Q: An aspartate sits at the edge of a nonpolar patch on this target, the Tetracyclin repressor-like C-terminal group 31 domain-containing protein from Actinomycetes. These are the sequences.

Target: MQPRGRRQAADASADHYCVHVASSTFVEDSTPVECIFVERVDVIADAAIGVIAAEGMRGLTHRAVDRAAGLPVGSTSYYARTRAALLELTIARIVVLDQAPTGASGSLAEFIAGYAFEAITSGRTRMLARYEFALEATRRPELRAVYDEGGLQIRRQAAAALEAAGSADPSRHARVVVDWMEGTIFGALAGTGSLAPPDLDELVASAREILTGIGVA

Starting minibinder: GSFLFASVIDLSNIKDMSMAKLYINIGQLELYIKSYDGKDSSEAEKKLFKKNVKDLKKLVDEFKKRMKS

Folding the sequences together gives this model.
Amino acid sequence: MQPRGRRQAADASADHYCVHVASSTFVEDSTPVECIFVERVDVIADAAIGVIAAEGMRGLTHRAVDRAAGLPVGSTSYYARTRAALLELTIARIVVLDQAPTGASGSLAEFIAGYAFEAITSGRTRMLARYEFALEATRRPELRAVYDEGGLQIRRQAAAALEAAGSADPSRHARVVVDWMEGTIFGALAGTGSLAPPDLDELVASAREILTGIGVA
Amino acid sequence: GSFLFASVIDLSNIKDMSMAKLYINIGQLELYIKSYDGKDSSEAEKKLFKKNVKDLKKLVDEFKKRMKS
Repeated sequence: MQPRGRRQAADASADHYCVHVASSTFVEDSTPVECIFVERVDVIADAAIGVIAAEGMRGLTHRAVDRAAGLPVGSTSYYARTRAALLELTIARIVVLDQAPTGASGSLAEFIAGYAFEAITSGRTRMLARYEFALEATRRPELRAVYDEGGLQIRRQAAAALEAAGSADPSRHARVVVDWMEGTIFGALAGTGSLAPPDLDELVASAREILTGIGVA
Repeated sequence: GSFLFASVIDLSNIKDMSMAKLYINIGQLELYIKSYDGKDSSEAEKKLFKKNVKDLKKLVDEFKKRMKS
């Protein structure tokens, strides 16, 4: 019989969300929130993102992840038994992180620019790992499926926002906007001119130009 | 304006979801639940919020179950 449910010291380092409390006490949300723990899985996945961003896909091993996370040997294999499972978990984490709020507010142009700006600044490591996955996915159908699921979610959200903003062709316009955003982020992080990336004001100006060009703004 | 609306996830296929899909759906619901503002919510929005909390519990239970297997 293997030990189960044993908690490790990593529980103290995780962000918490108050999901089970929120269902019964939501109206008191201004108090300190008893949160669900961010599982050791998130720690492992975040370490894997860092390894890929720093060393490329070839650097991703269970041992490298354990070391990067400061965890005992074998920790990563407990949560992601095979390399395929580790890769899938890692790209799934990138998809979740792509959807995290950026704090951007205001017009649709400001929201789009804020999303791109987050990716260029605080999201740099995540995006560099994402590019490694993009290239790997051209050769691995199993990774392609997970990678594309994330991209399709972003396009659906963009299409819904564009429809609400009055777009005459939300699906196609979402492709235009997302393609511009992807190219802009790549250029800022890895492409020609990456040593002088756009600032937020420039991104807002460009987003406005794109939206005007598709007849939304 | 907020472009994050209440999430609707189809759990009829939970047994067919990959570990990656389970993880993504969990993360999406957590983002929605964290951002939910109930002060001016309609009764329909409150009902969807409660459904999302229940769905999150189901997804997390399934994820942990497969992690052990």

How do the two meet?

A: Every structure and outcome here is a computed prediction, with no laboratory measurement behind it. Y23, on the binder's first helix, hydrogen-bonds to that aspartate, target D42, and to R93, while resting against V41, L89, A92 and V96. Binder K21 forms a salt bridge with target E149, and the second helix reaches target F26, V41 and Y79. Each design makes substitutions in the template, the best binder so far.

Q: What does F49Y do?

A: Predicted affinity is about the same. In the second helix, F49 lies against target F26, whereas the more polar tyrosine only grazes T25 and V27. That ring contact seems dispensable.

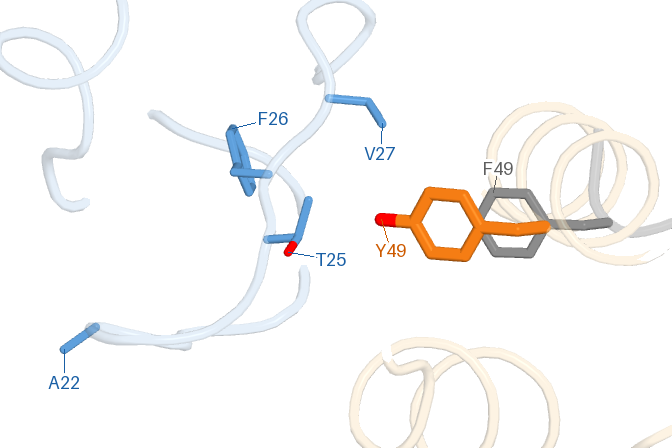
F49Y near target T25, F26 and V27, with the old side chain gray, the new one orange and target residues blue. Throughout, dashed lines are the polar contacts of just the one model drawn; the text counts only contacts that most of the models share.

Q: And K64R?

A: It is expected to make little difference. The binder shifts, but either positive side chain just brushes target F37.

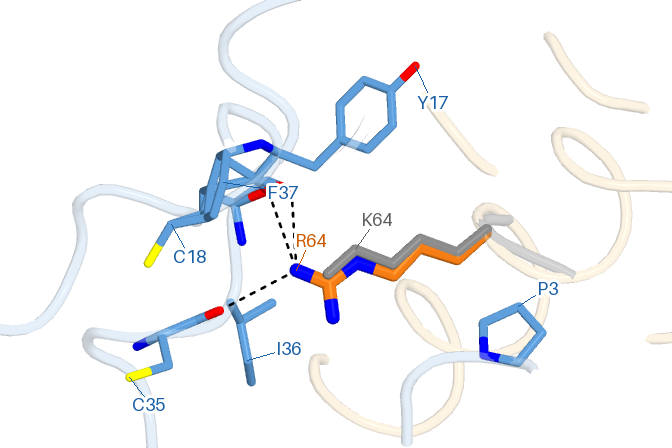
K64R near target F37, with the old binder laid onto the new pose.

Q: What about L56I?

A: Predicted affinity holds steady. This second-helix position trades a faint touch on target V19 for one on Y17, so neither isomer offers much interface.

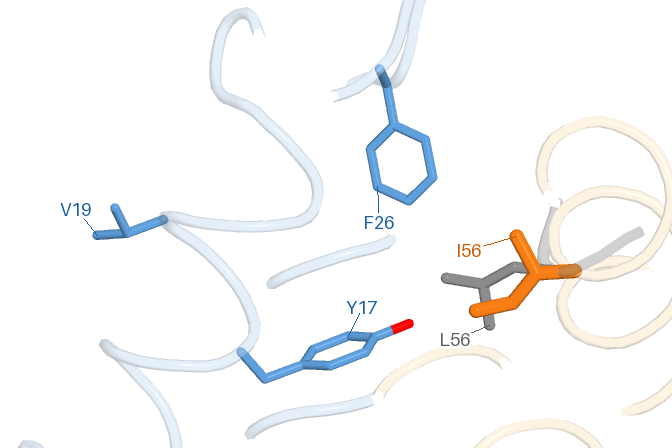
L56I near target Y17, V19 and F26.

Q: How does I33R fare?

A: Predicted affinity is essentially unchanged. Although the pose moves, neither side chain at this first-helix position keeps a target contact.

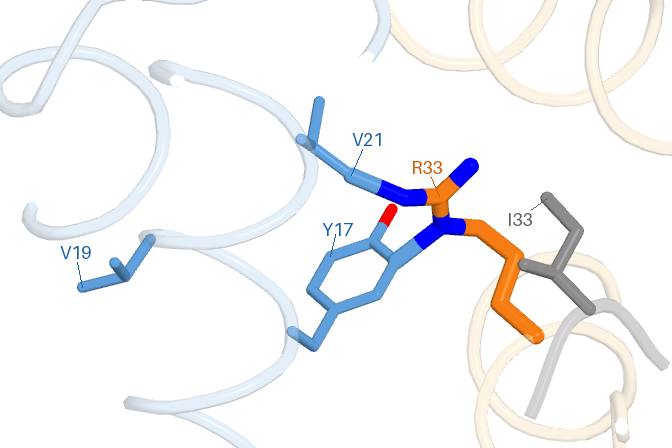
I33R near target Y17, V19 and V21.

Q: What about F3Y, K21R and V53I together?

A: The design is expected to bind much like the template. In the binder's opening loop, Y3 keeps phenylalanine's contacts with target F111 and A161. R21 preserves the positive charge and the salt bridge to target E149. I53 gains a contact with target V21, but binder F49 leaves target F26.

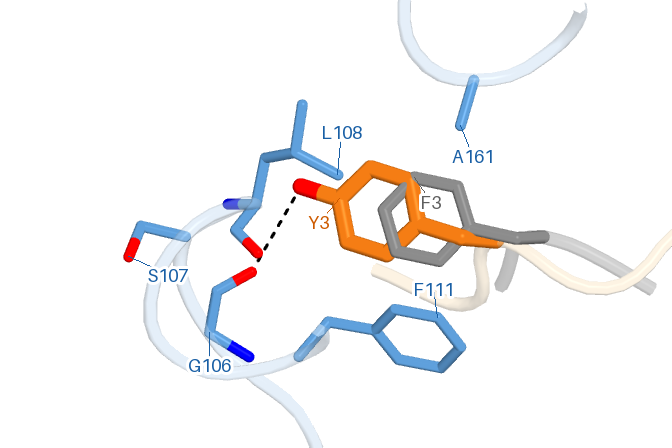
F3Y near target L108, F111 and A161.

Q: And Q28N, G38P and V53K?

A: Predicted affinity hardly moves. The shorter N28 loses glutamine's hydrogen bond to target Q153. P38, in the loop between the helices, newly meets target T25 and F26, and K53 meets target D29. Gains and losses may cancel.

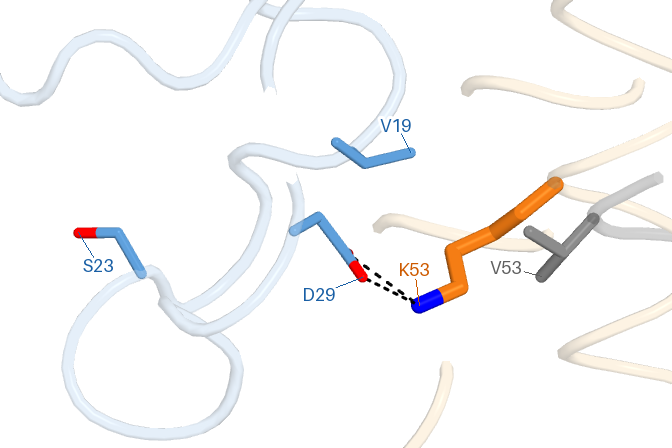
V53K near target V19, S23 and D29.

Q: What comes of I24L, I33L and Y36L?

A: Predicted affinity decreases. I24 sits against target A92 and V95, while leucine, branched differently, contacts V95 and the charged E149. L33 gains target V21, and position 36 loses a light touch on F26. The pose shifts, and binder Y23 loses target V96 and its hydrogen bond to R93. Disturbed packing around Y23 is a plausible cause, but no single substitution can be blamed.

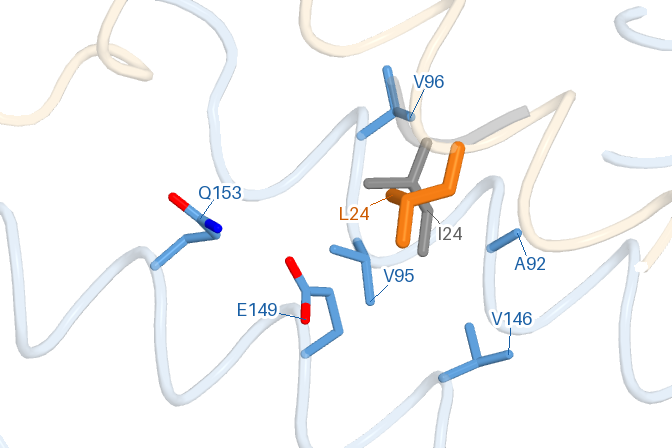
I24L near target A92, V95 and E149.

Q: What about F3Y, L31Q and F49Y?

A: Predicted affinity stays level. Y3 loses steady contact, Q31 keeps target Q99 but not A100, and Y49 gives up target F26. The contacts don't explain why these losses cost nothing apparent.

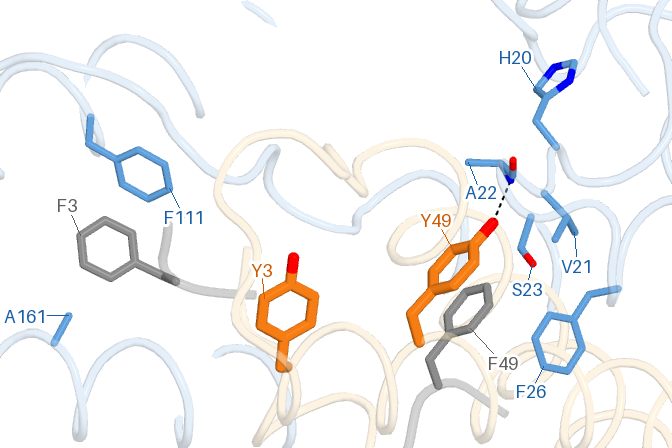
F49Y and F3Y near target V21, A22, F26, F111 and A161.

Q: And K68L?

A: This is expected to be a stronger binder. Near the end of the second helix, lysine has no lasting partner, whereas leucine nestles against target F37 and Y78. Covering those rings with a nonpolar side chain probably explains the gain. As the pose shifts, the backbone of binder A20 hydrogen-bonds to target E88, Y23 loses its bond to target R93, and binder E30 ends up near the like-charged target D42. This design becomes the template.

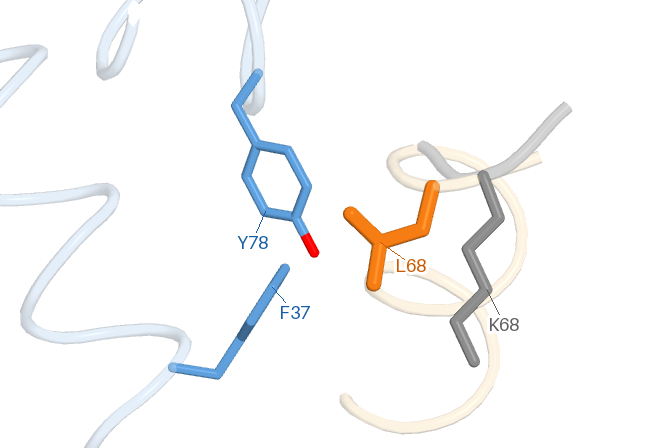
K68L beside target F37 and Y78.

Q: What do F5Y, Q28N and G38P do?

A: Predicted affinity is comparable to the new template's. Here Q28 hydrogen-bonds to target Q99, which asparagine only skims. Positions 5 and 38 have no stable contact before or after.

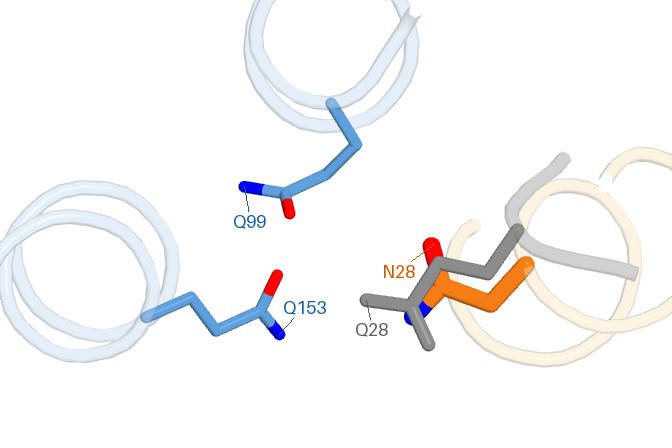
Q28N near target Q99 and Q153.

Q: How about E30K, L31Q and F49Y?

A: Predicted affinity increases. On the first helix, K30 replaces a likely repulsion from target D42 with a salt bridge. Q31 loosens leucine's contacts with target Q99 and A100, and Y49 only grazes F26 and E28. The charge reversal is the likeliest cause, since the other two substitutions brought no gain in earlier designs, but it is never tested alone. All three carry into the template.

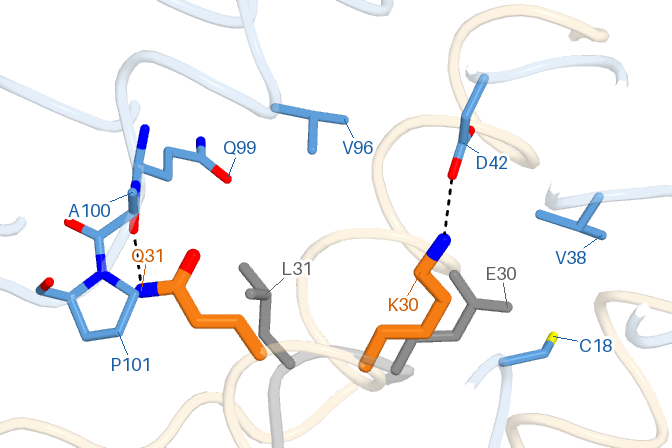
L31Q and E30K near target D42, Q99 and A100.

Q: What does I33F do?

A: It is expected neither to help nor to hurt. Like isoleucine, the ring finds no steady partner. The pose moves and binder Q28 loses its hydrogen bond to target Q153, at no evident cost.

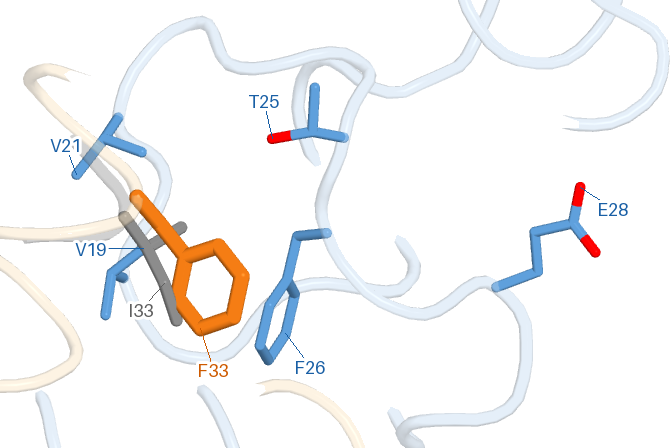
I33F near target V19, V21 and F26.

Q: And F3Y, I33F and V53K?

A: Predicted affinity remains similar. Position 3 lets go of target S107, L108 and A161, F33 stays unengaged, and K53 gains a salt bridge with target E28. These effects may offset each other, or both regions may matter little.

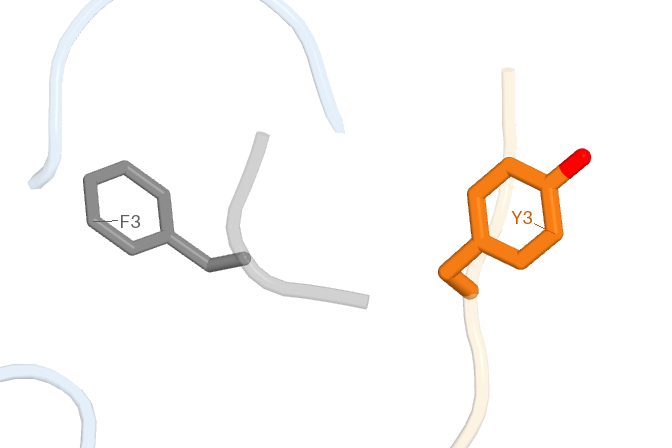
F3Y with the old binder laid onto the new pose, and no target residue close enough to draw.

Q: What about L68A?

A: Predicted affinity is lower. Alanine loses leucine's contacts with target F37 and Y78, and the pose shifts. Being nonpolar is apparently not enough, as the side chain must also reach the rings.

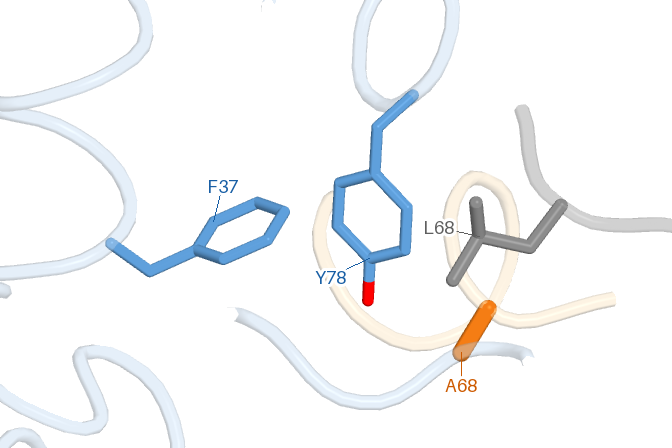
L68A near target F37 and Y78.

Q: How do G1M, F3Y and Q28N fare?

A: There is no clear change in predicted affinity. M1 takes over target A161, while position 3 moves from there to target P101. N28 hydrogen-bonds to target Q99, where glutamine bonds to Q153. The opening loop seems able to settle in several ways.

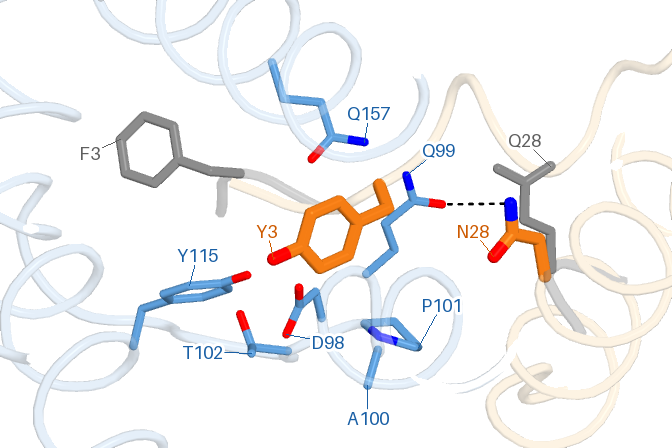
F3Y and Q28N near target Q99 and P101, with the old binder laid onto the new pose.

Q: And F5I, M67F and L68I?

A: Together they are expected to hurt. Position 5 trades target A160 for a faint touch on Q157. The rigid F67 keeps target F37 and Y79 but loses V41, which flexible methionine reaches. I68, branched closer to the backbone than leucine, holds neither target F37 nor Y78. That loss echoes L68A, though any of the three may contribute.

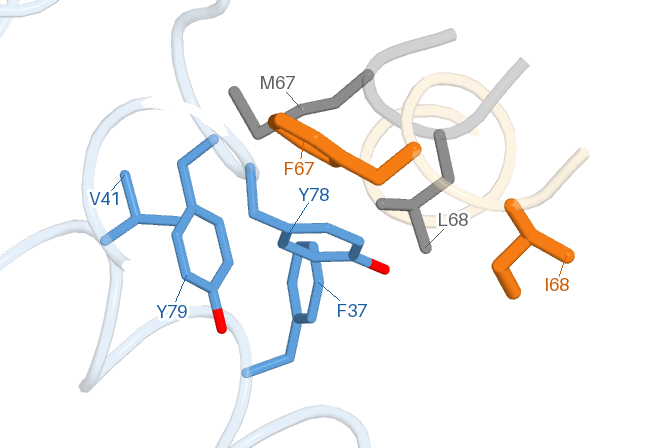
M67F and L68I near target F37, V41, Y78 and Y79.

Q: What does L68R do?

A: The result is expected to be a weaker binder. Arginine loses target F37 and only brushes Y78, and binder Q28 loses its bond to target Q153 as the pose shifts. Like the original lysine, it is long but charged, which seems a poor match for this patch.

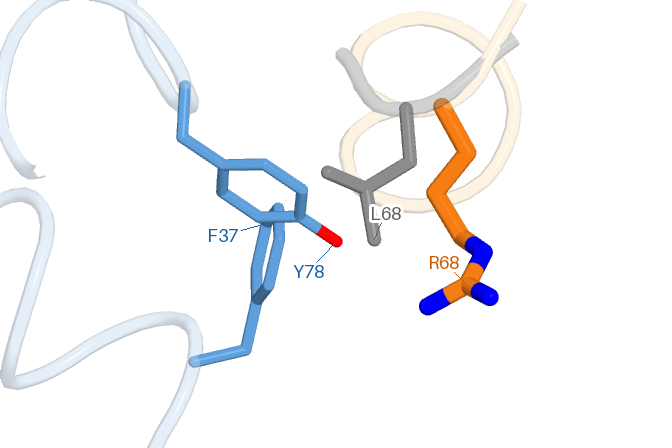
L68R near target F37 and Y78.

Q: Which design is best overall?

A: The one carrying K68L, E30K, L31Q and F49Y. Its predicted affinity is far higher than the starting binder's, and its interface is modelled with confidence.

Final minibinder: GSFLFASVIDLSNIKDMSMAKLYINIGQLKQYIKSYDGKDSSEAEKKLYKKNVKDLKKLVDEFKKRMLS

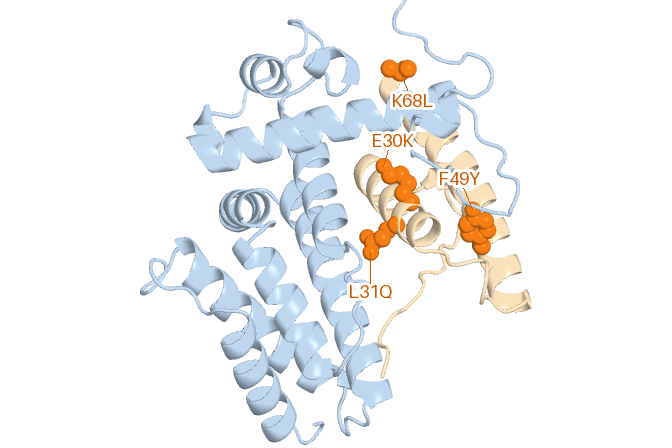
The final complex, with the target pale blue, the binder pale orange and side chains that differ from the start as orange spheres.

Q: What does this target want from a binder?

A: The predictions favor nonpolar packing from both helices, flanked by complementary charges. The clearest preference is for leucine at binder position 68, against target F37 and Y78. Beside it, binder F63 and M67 cover target F37 and V41.

On the first helix, the favored design keeps Y23 in the nonpolar patch and hydrogen-bonded to target D42, although no substitution tests it. I24 rests on target A92 and V95. Positive side chains appear to suit position 21, facing target E149, and position 30, facing D42. Binder positions 3, 28, 33, 49 and 53 look tolerant, and new contacts outside the main patches bring no clear predicted gain.

The predictions argue against a small or positively charged residue at 68 and, less directly, an acidic one at 30. I24L, M67F and L68I deserve caution, though each appears only alongside other substitutions.